Researcher: The target is the flagellar biosynthesis protein FlgN from Clostridiaceae: MLLELKHIMEEEYTVLKKLLEALREQNRYLVRREAFNLDKIVKILEERSKNVALLEMKRRKLTKNRPMREIIEEAKDDNLKKIYEDIVEVLQKMQFQKDTNEALIKHGMIFTHQMLRALNPNVEAKTYNSIGRSR

The starting antibody Fv, numbered sequentially along each chain, is: VH: QVQLVQSGAEVKKPGASVKVSCKASGYTFTEDYIHWVRQAPGQGLEWMGYIRPKPDYKSYHQNFKDRVTMTRDTSISTAYMELSRLRSDDTAVYYCARLKEDYFPDNPLDIWGQGTTVTVSS VL: DIVMSQSPSSLSASVGDRVTITCKSSQSLLNLLTLLNYLAWYQQKPGKSPKLLIYYADTRASGVPDRFSGSGSGTDFTLTISSLQPEDFATYYCQQSVSGYTFGQGTKLEIK

The predicted pose of the binder on its target:
Amino acid sequence: MLLELKHIMEEEYTVLKKLLEALREQNRYLVRREAFNLDKIVKILEERSKNVALLEMKRRKLTKNRPMREIIEEAKDDNLKKIYEDIVEVLQKMQFQKDTNEALIKHGMIFTHQMLRALNPNVEAKTYNSIGRSR
Amino acid sequence: QVQLVQSGAEVKKPGASVKVSCKASGYTFTEDYIHWVRQAPGQGLEWMGYIRPKPDYKSYHQNFKDRVTMTRDTSISTAYMELSRLRSDDTAVYYCARLKEDYFPDNPLDIWGQGTTVTVSS
Amino acid sequence: DIVMSQSPSSLSASVGDRVTITCKSSQSLLNLLTLLNYLAWYQQKPGKSPKLLIYYADTRASGVPDRFSGSGSGTDFTLTISSLQPEDFATYYCQQSVSGYTFGQGTKLEIK
Repeated sequence: MLLELKHIMEEEYTVLKKLLEALREQNRYLVRREAFNLDKIVKILEERSKNVALLEMKRRKLTKNRPMREIIEEAKDDNLKKIYEDIVEVLQKMQFQKDTNEALIKHGMIFTHQMLRALNPNVEAKTYNSIGRSR
Repeated sequence: QVQLVQSGAEVKKPGASVKVSCKASGYTFTEDYIHWVRQAPGQGLEWMGYIRPKPDYKSYHQNFKDRVTMTRDTSISTAYMELSRLRSDDTAVYYCARLKEDYFPDNPLDIWGQGTTVTVSS
Repeated sequence: DIVMSQSPSSLSASVGDRVTITCKSSQSLLNLLTLLNYLAWYQQKPGKSPKLLIYYADTRASGVPDRFSGSGSGTDFTLTISSLQPEDFATYYCQQSVSGYTFGQGTKLEIK
């Protein structure tokens, strides 16, 4: 279980980083009002979100829906804890970027609602913590 | 033995402020969120906002944004909610509740304080 | 912004009955990054704070009896008590956590 879990989480971390990169590209296109590129980036965001969801389903099945913090505490494995912390950090950065992009759309930077919903649009404050979260 | 213990009942006049405390024990206070939810007599639950104790981050519902301040003192594991310019319709029970942080899940409010009754009357 | 509508507003039932409470949201509660529905159910007895029963639409919280179950997806959700017990008298709230924390108006469950 532990080795398979680390593999799933490493893959998830990789896809999350790519998703964050796409959110940063979306930000650039919103600021520059690049309508064609905004349509293109939506498809990339959707594809990468789907990949995250598939990995999340595998992780939850493997862990039987147990909270990851409990598993980390029981395993006492520094590598697993590091992967967990890296994932939390990238999720925090993603939340910040999503909120920034959403604000740009609300203030007249027109874009499709579907992609923002796929990345937790309109979520004010939840599993994502901390610095810079408006929600 | 995870628990949230809130300060006692308060009676206030319109225009005053109230500051409710919420002391956490049995877990690492800085790892999880504290949410504030109120309930007027005979009414449902109304979310007010949250604070993350470390790093310090806050989010307030639009209805309270101009009147609420949420703070914390990490040295005593205590969160605070202050509501200013009180009106009679702010009479309610005020709850603090914990949201456990885990990486994806939007965890629910799993541990609730006992509630603090605030009565605003002339 | 997400409106949560519960039905019925109140309900009378006998010990041993199967009870069903529904909750509808004005927007989908499905998170596309997790494929989880961000809906929770709480129980509140008079004079007490709320107690978590169900989260992610169908996951029982620790210590919650098996007679409580949740179901649904997207915008339509159901809490079921398979065999009502005397201690189940309470008001039940659904709650979304996609955009802030919006609660339904509550369903009061009374024993006949």

Modeller: All structures and binding effects discussed here come from prediction, not measurement.

Researcher: Are heavy-chain Y33N and F104H with light-chain Y101V harmful or helpful to the complex?

Modeller: Neither; they are predicted to be roughly neutral, so the starting design remains the parent. Heavy-chain Phe104 rests against target Val52, Glu56 and Leu91. The more polar histidine keeps only Glu56, adding a hydrogen bond to it. The other mutated positions make no stable contact. As the pose shifts, heavy-chain Arg52 and Glu101 reach target Gln92, possibly offsetting the lost hydrophobic packing.

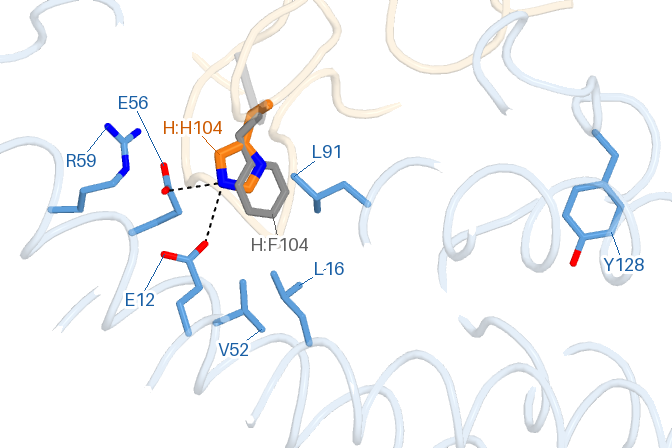
Heavy-chain F104H, with the old side chain gray and the new one orange, near target Val52, Glu56 and Leu91 in blue. Only one of the repeated predictions is pictured each time, with dashes for its possible hydrogen bonds; the text follows the consensus of the predictions, so the two can differ.

Researcher: Which way does heavy-chain Y50H shift affinity?

Modeller: Downward; predicted affinity drops. The pose moves, but neither tyrosine nor histidine at this CDR-H2 position touches the target consistently, so the contacts leave the loss unexplained.

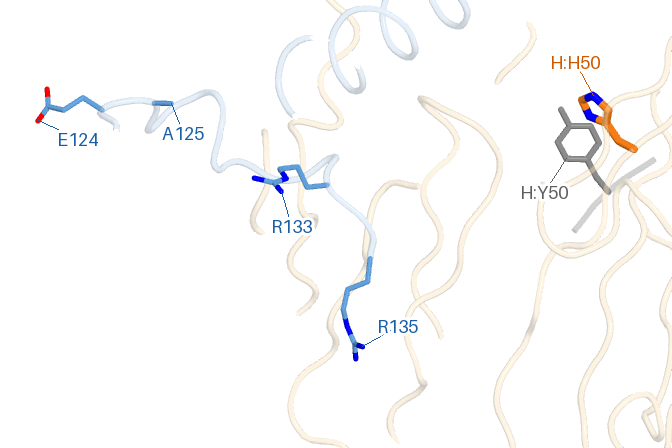
Heavy-chain Y50H, with target Glu124, Ala125, Arg133 and Arg135.

Researcher: Do light-chain N31Q, L32N and L35R hurt or help binding?

Modeller: They hurt, in the prediction. In the parent's CDR-L1, Leu35 packs against target Ala53, Leu32 grazes target Ser49 and Ala53, and Asn31 has no stable partner. The variant cannot be placed reliably. Polar and charged replacements may suit this patch poorly, though no single mutation can be blamed.

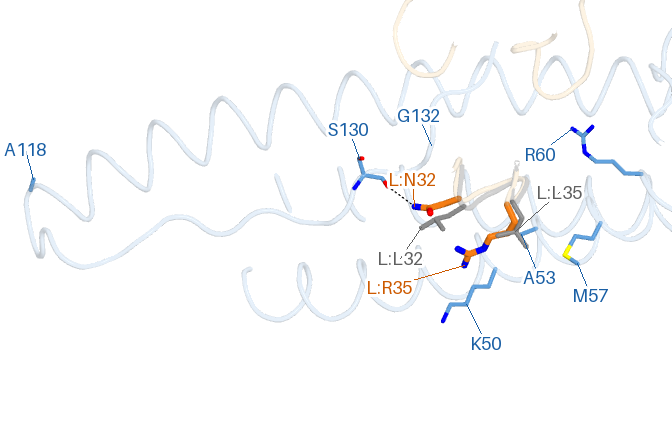
Light-chain L32N and L35R, with target Lys50, Ala53 and Met57.

Researcher: Is light-chain S99W likely to strengthen binding?

Modeller: No, it is predicted to be neutral. The CDR-L3 serine has no regular contact, whereas the larger tryptophan reaches target Glu102. The pose shifts, and heavy-chain Asp102 gains a hydrogen bond to the backbone of target Arg69, but bonds to target Arg59 and Ala53 disappear. Gains and losses may cancel.

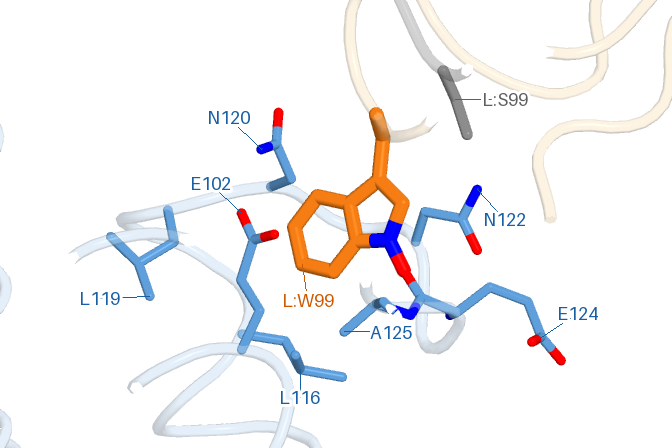
Light-chain S99W, with target residues including Glu102.

Researcher: Is light-chain L36F harmful or helpful?

Modeller: Very harmful, by prediction. This CDR-L1 leucine lies against target Arg60, whose long side chain offers a nonpolar stretch. Phenylalanine yields no trustworthy pose; perhaps its rigid ring fits poorly where leucine sits.

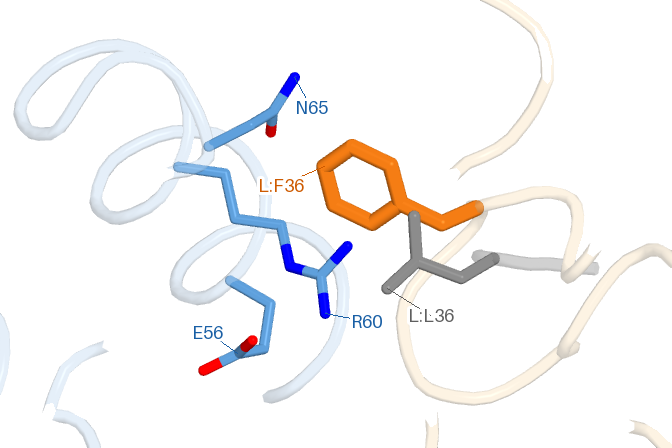
Light-chain L36F, with target Glu56, Arg60 and Asn65.

Researcher: Predict how heavy-chain P55N shifts affinity.

Modeller: Sharply upward in the model, and this variant becomes the parent. The CDR-H2 proline has no lasting contact, and asparagine only brushes target Gln92. In the shifted pose, heavy-chain Arg52 packs against that glutamine and heavy-chain Asp102 bonds to the backbone of target Arg69, while heavy-chain Tyr103 loses its bond to target Arg59 and its packing with Leu91. Removing proline's backbone constraint may let the loop settle better, but similar contact changes accompany neutral trials, so they hardly explain so large a gain.

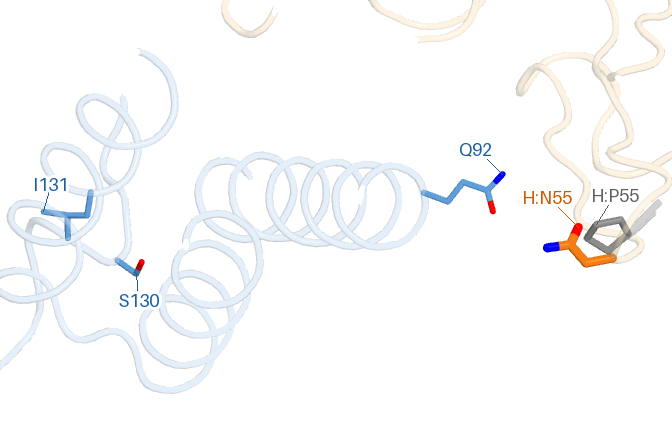
Heavy-chain P55N, with target Gln92, Ser130 and Ile131.

Researcher: Say whether heavy-chain R52S, K100W and F104V hurt or help.

Modeller: They hurt predicted binding badly. In the parent, heavy-chain Arg52 packs and hydrogen-bonds with target Gln92, heavy-chain Phe104 covers target Glu56 and Leu91, and heavy-chain Lys100 sits near the like-charged target Arg69. No dependable pose emerges for the variant. Shortening two contacting side chains may outweigh any relief of repulsion, or the tryptophan may itself fit poorly.

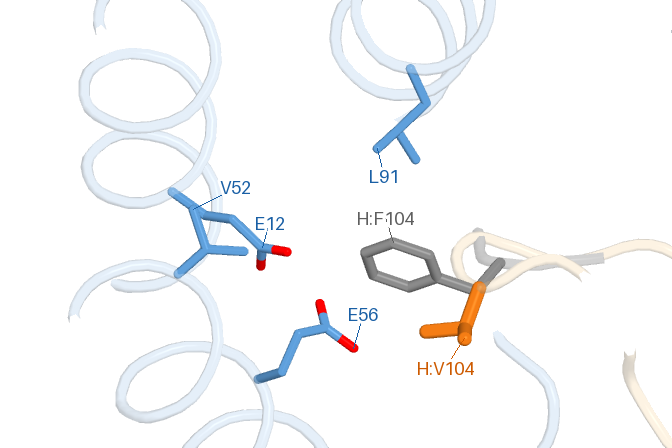
Heavy-chain F104V, with target Val52, Glu56 and Leu91.

Researcher: Is light-chain T34D likely to strengthen binding?

Modeller: Yes, that is the prediction, and it is carried forward. Aspartate keeps threonine's backbone hydrogen bond to target Arg60 and adds packing against target Glu56. Heavy-chain Asp102 also settles against target Arg69, and heavy-chain Phe104 gains a backbone bond to target Arg59. Since two neighboring acids are not an obvious match, the benefit may be indirect.

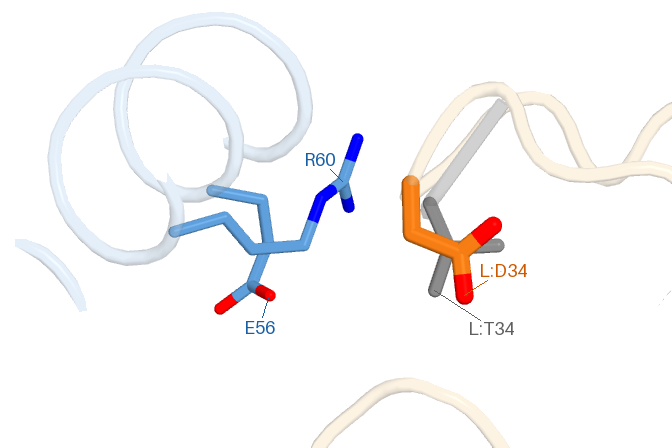
Light-chain T34D, with target Glu56 and Arg60.

Researcher: Are heavy-chain D32S and E101I with light-chain L36F harmful or helpful?

Modeller: They are predicted to be severely harmful. Heavy-chain Asp32 forms a salt bridge with target Arg69, while heavy-chain Glu101 makes a backbone bond to it and touches target Val88. Light-chain Leu36 meets target Arg60. The variant's placement is uncertain. L36F was already very damaging alone, so the cost of losing the acids cannot be separated out.

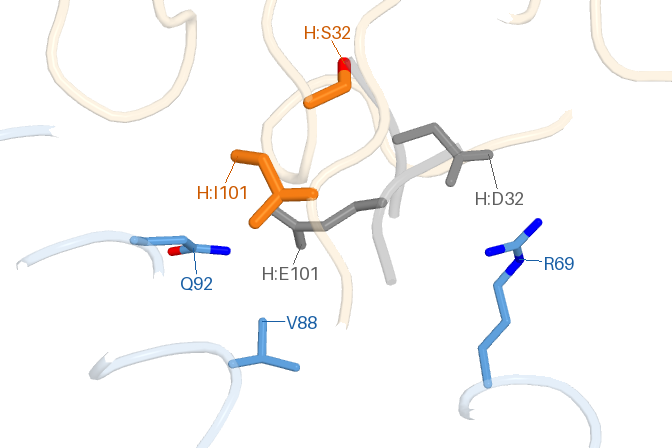
Heavy-chain E101I and D32S, with target Arg69, Val88 and Gln92.

Researcher: In which direction do heavy-chain D106E and light-chain V98S and G100P move affinity?

Modeller: Downward, as computed. None of the original residues holds a steady contact, and of the replacements only the longer glutamate skims target Pro67. Elsewhere, heavy-chain Tyr57 and Phe104 lose hydrogen bonds to target Asp99 and Arg59, respectively, and heavy-chain Asp102 loses packing with target Arg69. That suggests an effect on loop positioning.

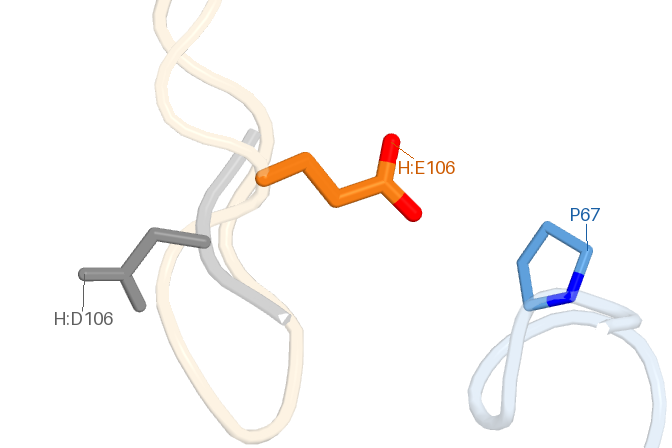
Heavy-chain D106E, with target Pro67.

Researcher: Do heavy-chain L99A and light-chain L29V and D34T hurt or help?

Modeller: They help predicted binding, and together form the new parent. The first two positions have no stable target contact before or after. Restoring light-chain Thr34 keeps the backbone bond to target Arg60 but gives up packing with Glu56. The pose shifts: heavy-chain Glu31 gains a salt bridge to target Arg69, and heavy-chain Asp102 and Tyr103 pack against target Pro67 and Glu56, respectively, although some hydrogen bonds go. The smaller side chains may reseat the loops, but the trial isolates none of the mutations.

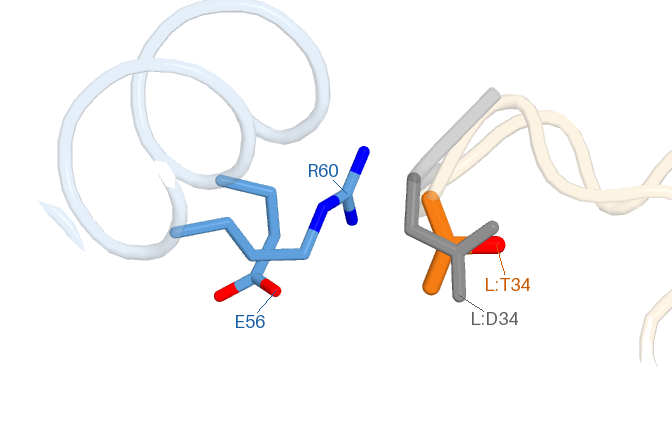
Light-chain D34T, with target Glu56 and Arg60.

Researcher: Is light-chain L36I likely to strengthen binding?

Modeller: No, it is expected to weaken it. Isoleucine still meets target Arg60, but heavy-chain Tyr57 leaves target Phe96, and heavy-chain Asp102 and Tyr103 lose hydrogen bonds to target Arg69 and Glu12, respectively. Taken with L36F, this suggests that leucine's shape matters beyond its hydrophobicity.

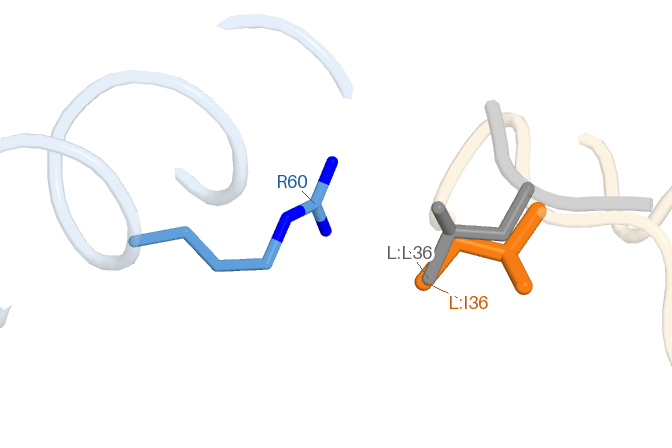
Light-chain L36I, with target Arg60.

Researcher: Is light-chain V98S alone harmful or helpful?

Modeller: Harmful, in the model. Valine lightly touches target Lys98, while serine has no consistent partner, and heavy-chain Tyr103 gains packing with target Met9. These small changes do not readily explain the decline; valine may help shape CDR-L3.

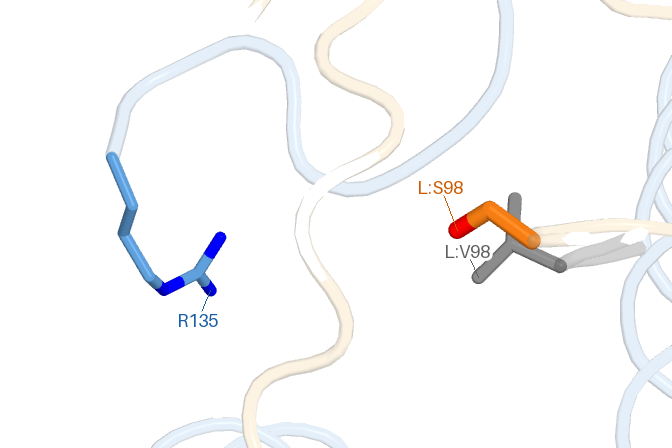
Light-chain V98S, with target Arg135.

Researcher: Which way do heavy-chain K100D and light-chain L33Q and G100D shift affinity?

Modeller: Neither way; predicted affinity is about unchanged, and the parent stays. Heavy-chain Asp100 removes the like charge beside target Arg69 but scarcely reaches it. Light-chain Gln33 preserves leucine's packing with target Leu19, Ser49 and Val52 and adds a hydrogen bond to that serine. Light-chain position 100 remains without a stable partner. Even with a new salt bridge from heavy-chain Lys54 to target Glu89, no net gain appears.

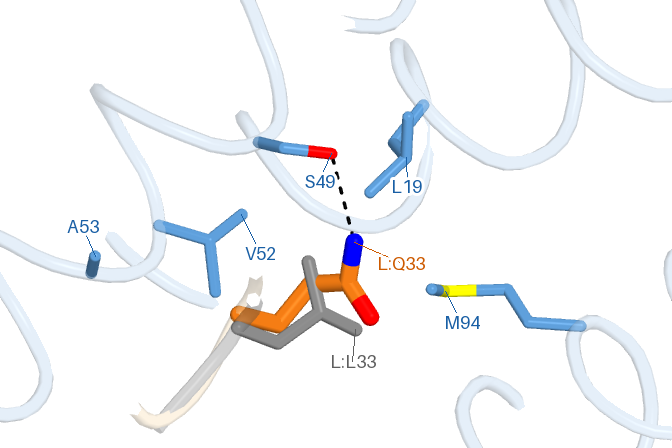
Light-chain L33Q, with target Leu19, Ser49 and Val52.

Researcher: Say whether heavy-chain P105L with light-chain L33V and S99I hurts or helps.

Modeller: The combination is predicted to hurt greatly. In the parent, heavy-chain Pro105 lies against target Leu91, light-chain Leu33 spans target Leu19, Ser49 and Val52, and light-chain Ser99 just reaches target Glu102. The variant has no reliable pose. Losing proline could reshape CDR-H3, and valine may lack the reach of leucine or glutamine, but neither is tested alone.

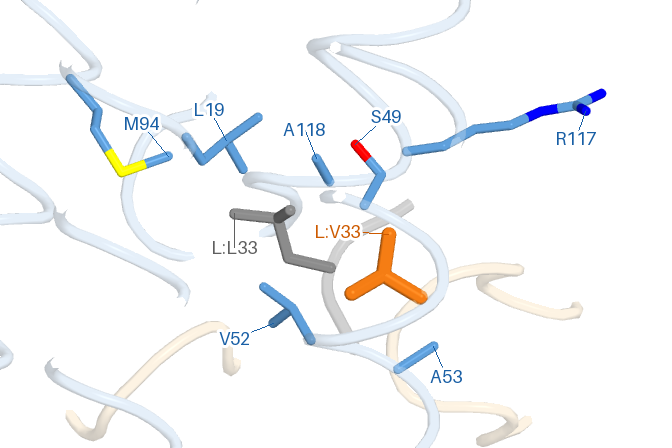
Light-chain L33V, with target Leu19, Ser49 and Val52.

Researcher: Is light-chain G100P alone likely to strengthen binding?

Modeller: No, modelled binding weakens. Unlike glycine, proline packs against target Asp99. However, heavy-chain Arg52 abandons target Glu89 and Gln92 for Glu85, which also pairs with heavy-chain Lys54 but lies close to the like-charged heavy-chain Glu101. Because aspartate was tolerated here in combination, proline's restricted backbone may be the problem.

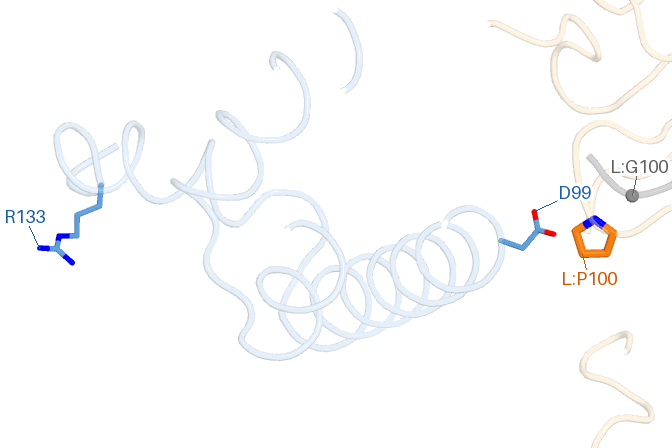
Light-chain G100P, with target Asp99 and Arg133.

Researcher: Which design ranks best overall?

Modeller: The one carrying heavy-chain P55N and L99A and light-chain L29V, with light-chain Thr34 restored. It is predicted to bind far better than the start: VH: QVQLVQSGAEVKKPGASVKVSCKASGYTFTEDYIHWVRQAPGQGLEWMGYIRPKNDYKSYHQNFKDRVTMTRDTSISTAYMELSRLRSDDTAVYYCARAKEDYFPDNPLDIWGQGTTVTVSS VL: DIVMSQSPSSLSASVGDRVTITCKSSQSVLNLLTLLNYLAWYQQKPGKSPKLLIYYADTRASGVPDRFSGSGSGTDFTLTISSLQPEDFATYYCQQSVSGYTFGQGTKLEIK

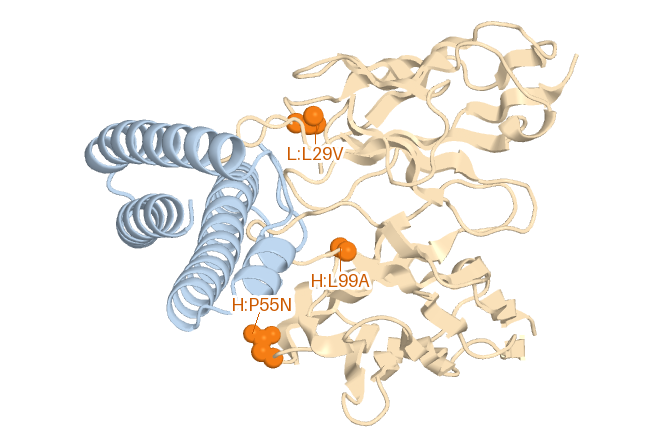
The final complex, with the target pale blue, the binder pale orange and side chains that differ from the start as orange spheres.

Researcher: What does this target want from a binder?

Modeller: The predictions favor acidic heavy-chain residues around target Arg69: Glu31 and Asp32 for salt bridges, and Asp102 for hydrogen bonds to the target backbone. Heavy-chain Tyr103 supplies aromatic packing around target Met68, Tyr84 and Ile87, while heavy-chain Phe104 and Pro105 cover target Leu91. In CDR-H2, the favored arrangement has Arg52 engaging target Glu89 and Gln92, heavy-chain Tyr57 on target Phe96, and asparagine rather than proline at heavy-chain position 55.

On the light chain, they favor a side chain with leucine's reach at 33, a backbone bond from 34 to target Arg60, and leucines at 35 and 36 against target Ala53 and Arg60. They disfavor phenylalanine or isoleucine at light-chain 36, serine at 98 and proline at 100, along with histidine at heavy-chain 50. Positions with little direct contact still matter, and an added contact does not guarantee better predicted binding.